Substitutions in a nanobody against a Nocardia YbaB/EbfC family protein

The target is a YbaB/EbfC family DNA-binding protein from Nocardia: MWSVTSKSGSISIETTEQGLPVGIRVEQDELHRPPAELAAEIVRLCRQSANRAGLARRAELAAAGLSSDVLALTGLPKPEDVAQQELAEEAEYEVEPQSWLRSV

The starting nanobody, numbered sequentially like the target, is: QVQLVESGGALVQPGGSLRLSCAASGFTFGNDLMSWYRQAPGKEREWVAAISAGTDRTSYEDSVKGRFTISRDDARNTVYLQMNSLKPEDTAVYYCARLYLGPSGFAQYWGQGTQVTVSS

Predicted starting complex, target first:
Amino acid sequence: MWSVTSKSGSISIETTEQGLPVGIRVEQDELHRPPAELAAEIVRLCRQSANRAGLARRAELAAAGLSSDVLALTGLPKPEDVAQQELAEEAEYEVEPQSWLRSV
Amino acid sequence: QVQLVESGGALVQPGGSLRLSCAASGFTFGNDLMSWYRQAPGKEREWVAAISAGTDRTSYEDSVKGRFTISRDDARNTVYLQMNSLKPEDTAVYYCARLYLGPSGFAQYWGQGTQVTVSS
């Protein structure tokens, strides 16, 4: 079970390793937002959860001795790609919402 | 129960070709990364080639690039290794391997191996 929260802590999600939500907590103030914006944030948090779970699994396999060539074929995310995506999502989160529509 | 059975190992002359097969049972074949490893006498088992789940993405150890080709036939639940331009250095027991990624861990499953001997 993986857990992620929004920057303010107003949204918390528990997910599977694949990012499927199994529990969502949303603070009442968030319910005043446009529904599409709230939904996009929940999707983003689920994606973040899946990426972080995938990084942990990749590290686990590397520690067990699987080569980088084999790991590249697993489809598990690379640390640098997740870091770049999270930085881009932070900039997008601080900018007007039109950016998230293109990434869906 | 997961089973992997290799076949096709033989004695061949240098420069010859050989096709190894790995028949799999007990799991959904198309969802797993499959690979070939080999172990020469007195050496550690080494990775040779791998093919991704659900796609034809492949990777090869440097010494076999251009000579070996891994492929899969999901309808027959079988992985192949086509070996061309064989060299005495390719002499080894070849093992098929499955990488299982489960919810709480992972496992690597191995076949019994098939002997390939490249000799005059």

All structures and binding outcomes here are predictions, unsupported by experimental measurement.

1. The first candidate carries F29V in CDR1, where Phe29 makes no lasting contact with the target. Its predicted effect is to improve binding, and it becomes the baseline. Val29 makes no lasting contact either, so the interface does not explain the gain.

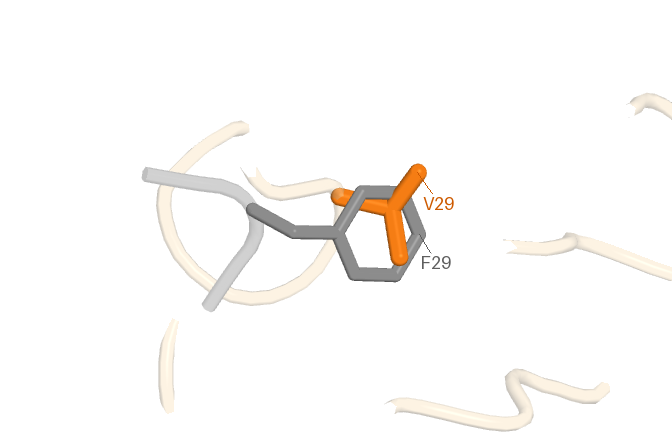
F29V, with no target residue near enough to draw; close-ups show old side chains in gray, new ones in orange and target residues in blue. These views use one predicted model apiece and draw its polar contacts as dashes; the text counts only contacts that most of the models share.

2. S52D alters a CDR2 serine that grazes target Leu73. There is reason to expect weaker binding, and the baseline stands. Asp52 packs against Leu73, probably at the cost of holding a charge beside a hydrophobic side chain.

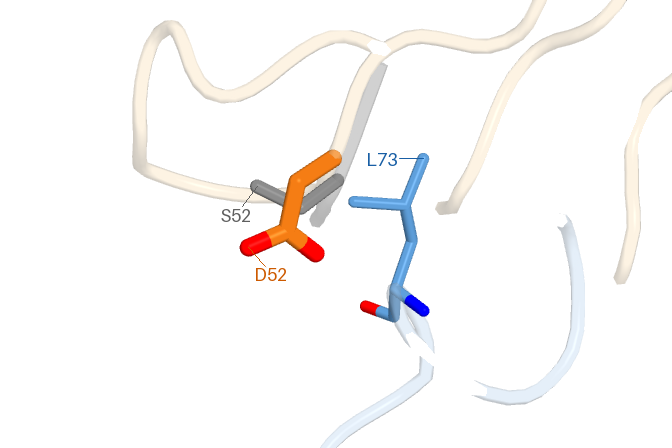
S52D beside target Leu73.

3. L99N replaces a CDR3 leucine that rests on target Leu61 and Leu66. I read the prediction as a large loss for binding, so Leu99 stays. The nanobody can no longer be placed confidently, suggesting that a polar amide cannot stand in for leucine on this hydrophobic patch.

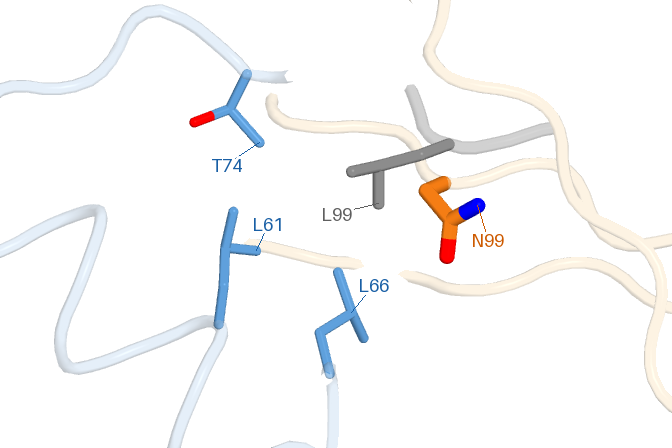
L99N with target Leu61, Leu66 and Thr74.

4. S104E changes a CDR3 serine in slight contact with target Arg57. Were the binder to adopt it, predicted binding would be about the same, and it is not kept. Glu104 only brushes that arginine, apparently forming no useful salt bridge, and binder Pro103 loses its backbone hydrogen bond to it.

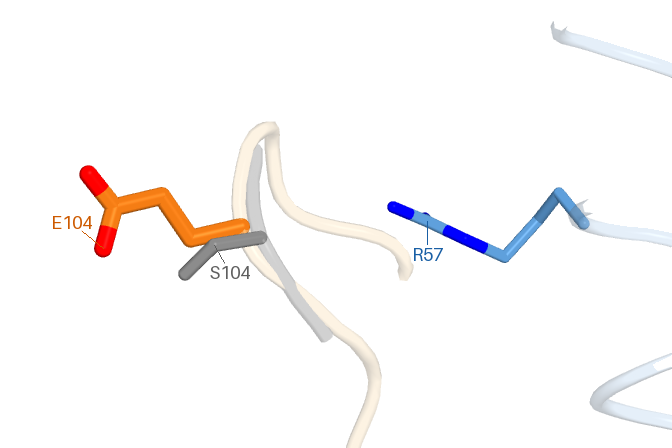
S104E beside target Arg57.

5. T55S removes a methyl group from a CDR2 threonine with no stable target contact. This does essentially nothing to computed binding, and Thr55 remains. Ser55 also stays clear of the target, which probably explains the indifference.

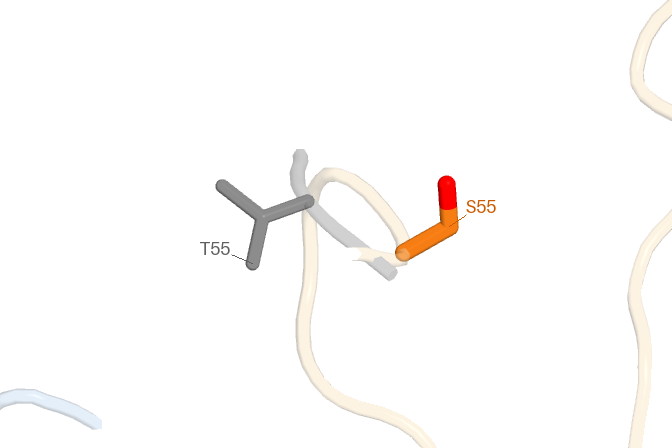
T55S, with no target residue near enough to draw.

6. G30S and S52N together alter Gly30, which lies off the interface in CDR1, and Ser52, which skims target Leu73. Binding is expected to weaken, and neither is retained. Ser30 makes no steady contact, Asn52 packs against Leu73, and binder Gly105 loses its backbone hydrogen bond to target Arg57. A larger residue at 52 may again be unwelcome, although the two effects cannot be separated.

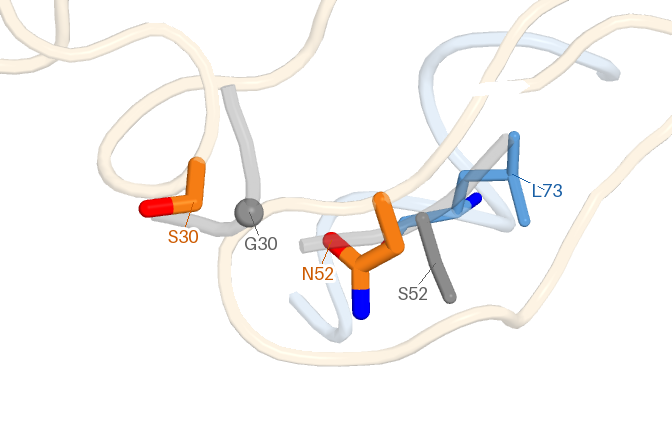
S52N and G30S, with target Leu73.

7. L33Y is paired with G105D. In CDR1, Leu33 sits against target Val70, Leu73 and Thr74, while in CDR3 the Gly105 backbone hydrogen-bonds to target Arg57. I take the pair to be a large predicted loss, and it is set aside. No reliable binding geometry emerges; either crowding by the tyrosine or the loss of glycine's flexibility could be responsible.

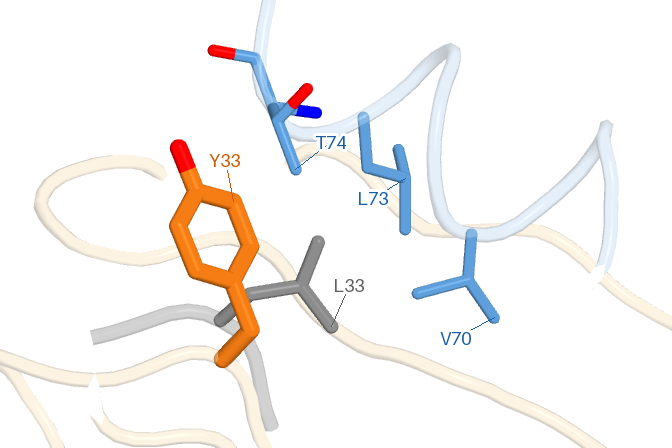
L33Y with target Val70, Leu73 and Thr74.

8. S52F puts an aromatic ring where Ser52 lightly touches target Leu73. Adopting it would bring a large loss of modelled binding, so the serine stays. The complex has no confident arrangement. Since phenylalanine should suit a leucine chemically, its size is the likelier problem.

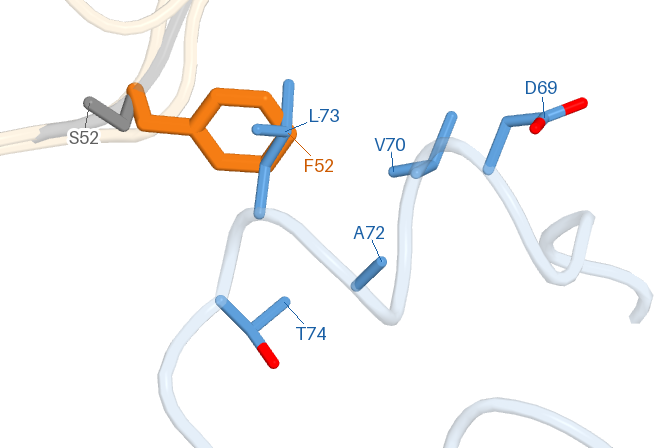
S52F laid onto the baseline pose, with target Val70, Leu73 and Thr74 among the residues drawn.

9. R57M and G102L change binder Arg57, which lies against target Leu73 from CDR2, and Gly102 in CDR3, whose backbone hydrogen-bonds to the target's own Arg57. Their joint effect is to reduce predicted binding, and both are dropped. Met57 scarcely reaches Leu73, while Leu102 keeps the hydrogen bond. Looser packing or a less flexible loop might account for the loss.

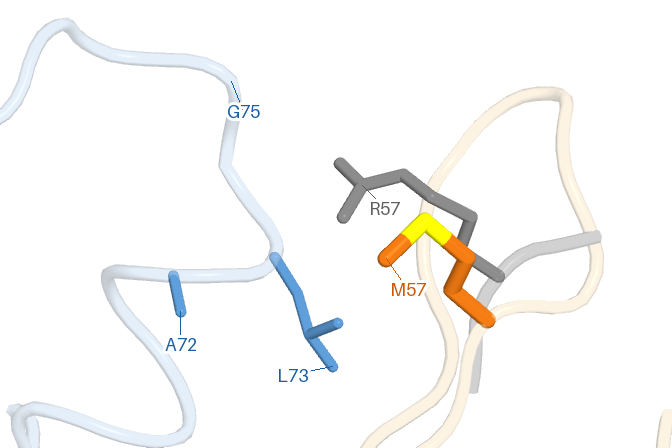
R57M with target Ala72, Leu73 and Gly75.

10. L33Y alone replaces the leucine that meets target Val70, Leu73 and Thr74. There are grounds to expect far weaker binding, and Leu33 is kept. Again the nanobody cannot be positioned reliably, so tyrosine is disruptive even without G105D. The site probably fits a compact aliphatic group too closely to admit a phenol ring.

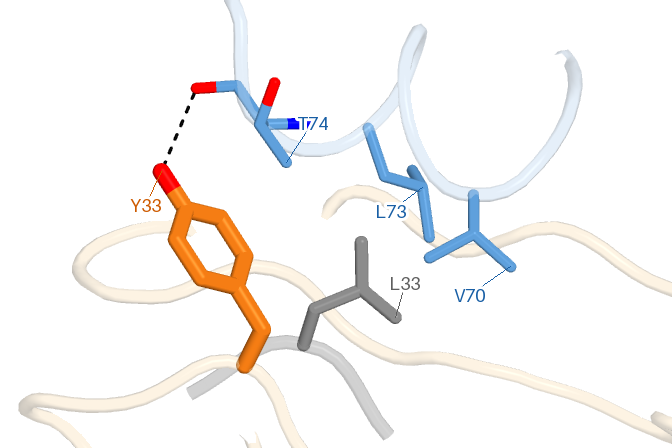
L33Y alone, with target Val70, Leu73 and Thr74.

11. S52I introduces a branched hydrophobic residue where serine grazes target Leu73. As I read it, this is a severe loss for predicted binding, and the baseline holds. No dependable pose is found. With charged, aromatic and aliphatic replacements all faring worse, limited room is the simplest interpretation.

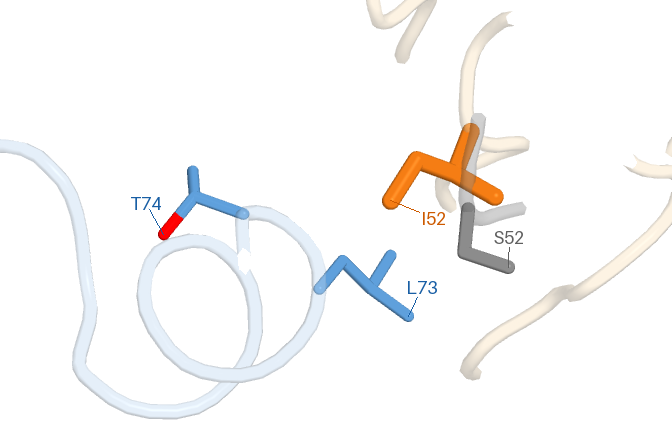
S52I with target Leu73 and Thr74.

12. R57I removes the charge of binder Arg57, which rests on target Leu73. Were it adopted, computed binding would hardly change, and the arginine remains. Ile57 preserves the packing, although binder Pro103 loses its backbone hydrogen bond to target Arg57. Nonpolar contact thus seems to matter more than charge at this binder position.

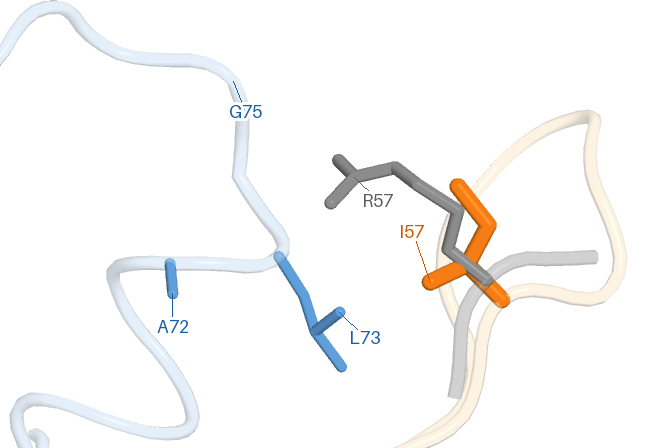
R57I with target Ala72, Leu73 and Gly75.

13. V29F restores phenylalanine at a position without steady contact, while Q108R replaces a CDR3 glutamine that brushes target Leu66. The pair reduces modelled binding and is not carried forward. Arg108 hydrogen-bonds to the backbone of target Ala64, and Phe29 remains off the interface. Undoing the earlier gain at 29 could explain the loss, leaving the arginine's contribution uncertain.

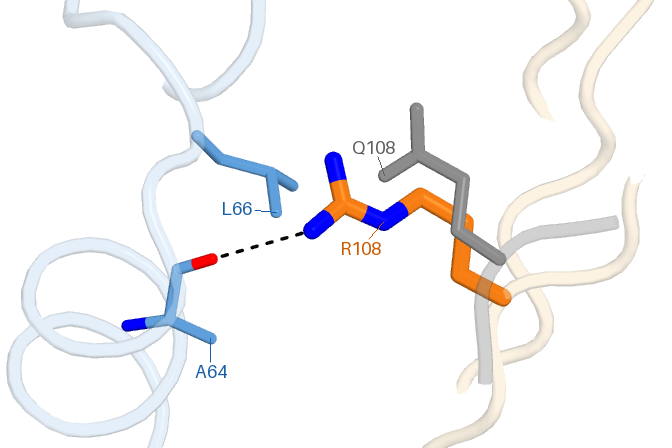
Q108R with target Ala64 and Leu66.

14. F106Y adds a hydroxyl to a CDR3 ring that lies on target Glu60, Leu61 and Ala64. There is reason to expect stronger binding, and this candidate becomes the baseline. Tyr106 packs against target Arg57, Glu60 and Leu61, and the loop changes partners. Binder Leu101 moves from target Leu61 to Leu76, and the Gly102 backbone bonds to target Gln18 instead of Arg57. Binder Pro103 exchanges its hydrogen bond to that arginine for packing on target Thr16. The more polar ring plausibly suits its charged neighbours and seats the loop more favorably.

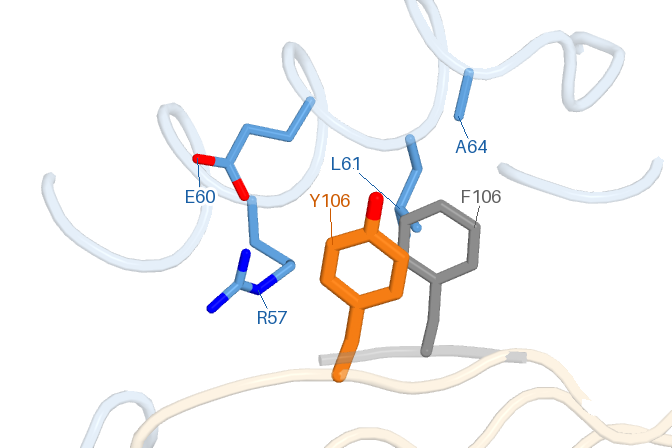
F106Y with target Arg57, Glu60, Leu61 and Ala64.

15. S52N and S104V replace Ser52, now packed against target Leu73, and Ser104, which skims target Met1, Glu17 and Arg57. I regard the pair as a large predicted loss, and neither is kept. The model settles on no confident complex. Earlier results cast suspicion on Asn52, but this candidate does not isolate it.

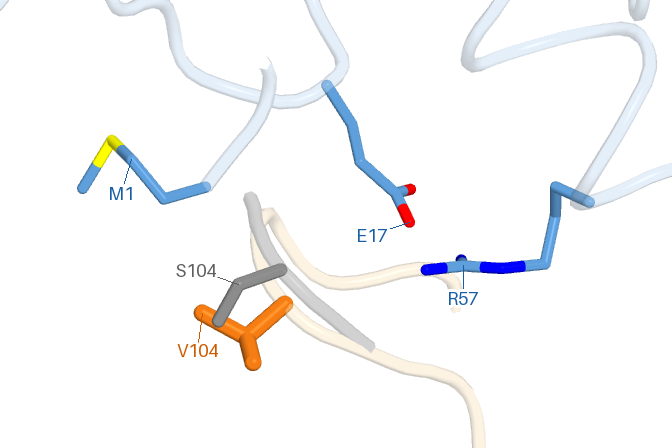
S104V with target Met1, Glu17 and Arg57.

16. S52W enlarges the serine against target Leu73, while Y106N removes the ring against target Arg57, Glu60 and Leu61. Were the binder to take both, predicted binding would fall sharply, so the baseline is unchanged. No trustworthy pose results. Crowding at 52 and lost aromatic packing at 106 are both plausible causes.

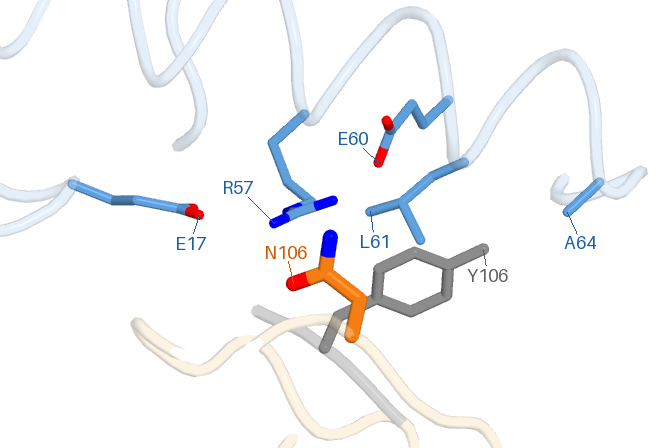
Y106N laid onto the baseline pose, with target Glu17, Arg57, Glu60, Leu61 and Ala64.

17. S104V and Q108M replace two polar CDR3 residues with only glancing contacts, Ser104 to target Met1, Glu17 and Arg57, and Gln108 to target Leu66. Together they improve predicted binding, and both enter the baseline. Val104 packs against Met1 and Met108 against Leu66. Fuller hydrophobic contact probably underlies the gain, though neither substitution can be credited alone.

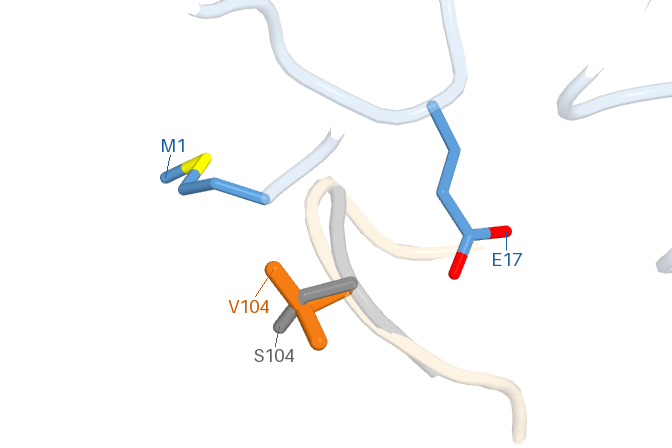
S104V with target Met1 and Glu17.

18. S52W alone places tryptophan where Ser52 meets target Leu73. Much weaker binding is to be expected, and the serine is retained. The nanobody again lacks a credible placement, even with Tyr106 present, consistent with too little space at 52.

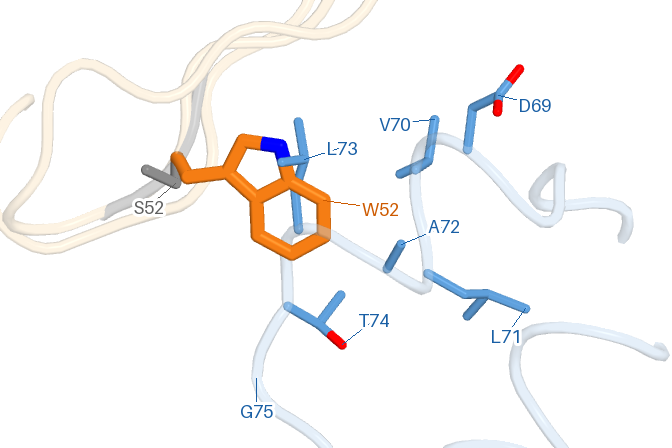
S52W laid onto the baseline pose, with target Asp69 through Gly75.

19. Y106F removes the hydroxyl from the ring resting on target Arg57, Glu60 and Leu61. I read this as a large loss for computed binding, and Tyr106 stays. Phe106 returns to target Glu60, Leu61 and Ala64. Binder Leu99, Leu101 and Gly102 regain target Leu66, Leu61 and Arg57 respectively, while the loop loses its contacts with target Leu76, Gln18 and Thr16. This reversal supports the inference that the hydroxyl determines how CDR3 sits.

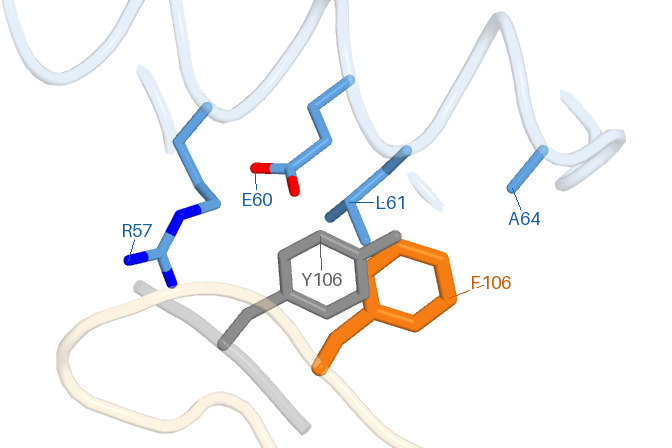
Y106F with target Arg57, Glu60, Leu61 and Ala64.

The best design is candidate 17, which carries F29V, S104V, F106Y and Q108M. It is predicted to bind far better than the starting nanobody, through a confidently modelled interface. Its sequence is: QVQLVESGGALVQPGGSLRLSCAASGFTVGNDLMSWYRQAPGKEREWVAAISAGTDRTSYEDSVKGRFTISRDDARNTVYLQMNSLKPEDTAVYYCARLYLGPVGYAMYWGQGTQVTVSS

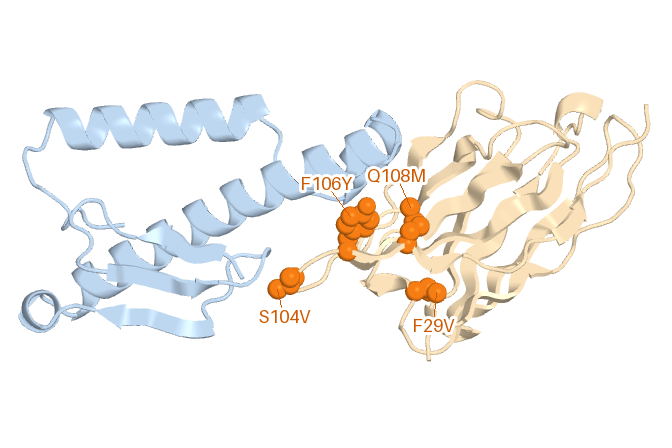
The final complex, with the target in pale blue, the binder in pale orange and side chains that differ from the start as orange spheres.

The predictions favor a binder that packs closely on the target helix from Asp69 to Thr74. Binder Leu33 supplies a compact aliphatic group against Val70, Leu73 and Thr74, and framework Trp47 covers Asp69 and Val70. Binder Ser52, Arg57 and Ser59 gather around target Leu73. Position 52 is best left small, whereas 57 accepts isoleucine as readily as arginine.

In CDR3, they favor hydrophobic side chains at 99, 101, 104 and 108, facing target Leu61, Leu76, Met1 and Leu66 respectively, with the last two supported only as a pair. Tyrosine is preferred at 106, against target Arg57, Glu60 and Leu61. In the final complex, the loop backbone also hydrogen-bonds to target Gln18 through Gly102 and to target Glu17 through Pro103 and Gly105. Away from the interface, valine is preferred at binder position 29, for reasons the contacts do not reveal. The predictions argue against enlarging Ser52, placing tyrosine at 33, putting a polar amide at 99 or removing the hydroxyl of Tyr106.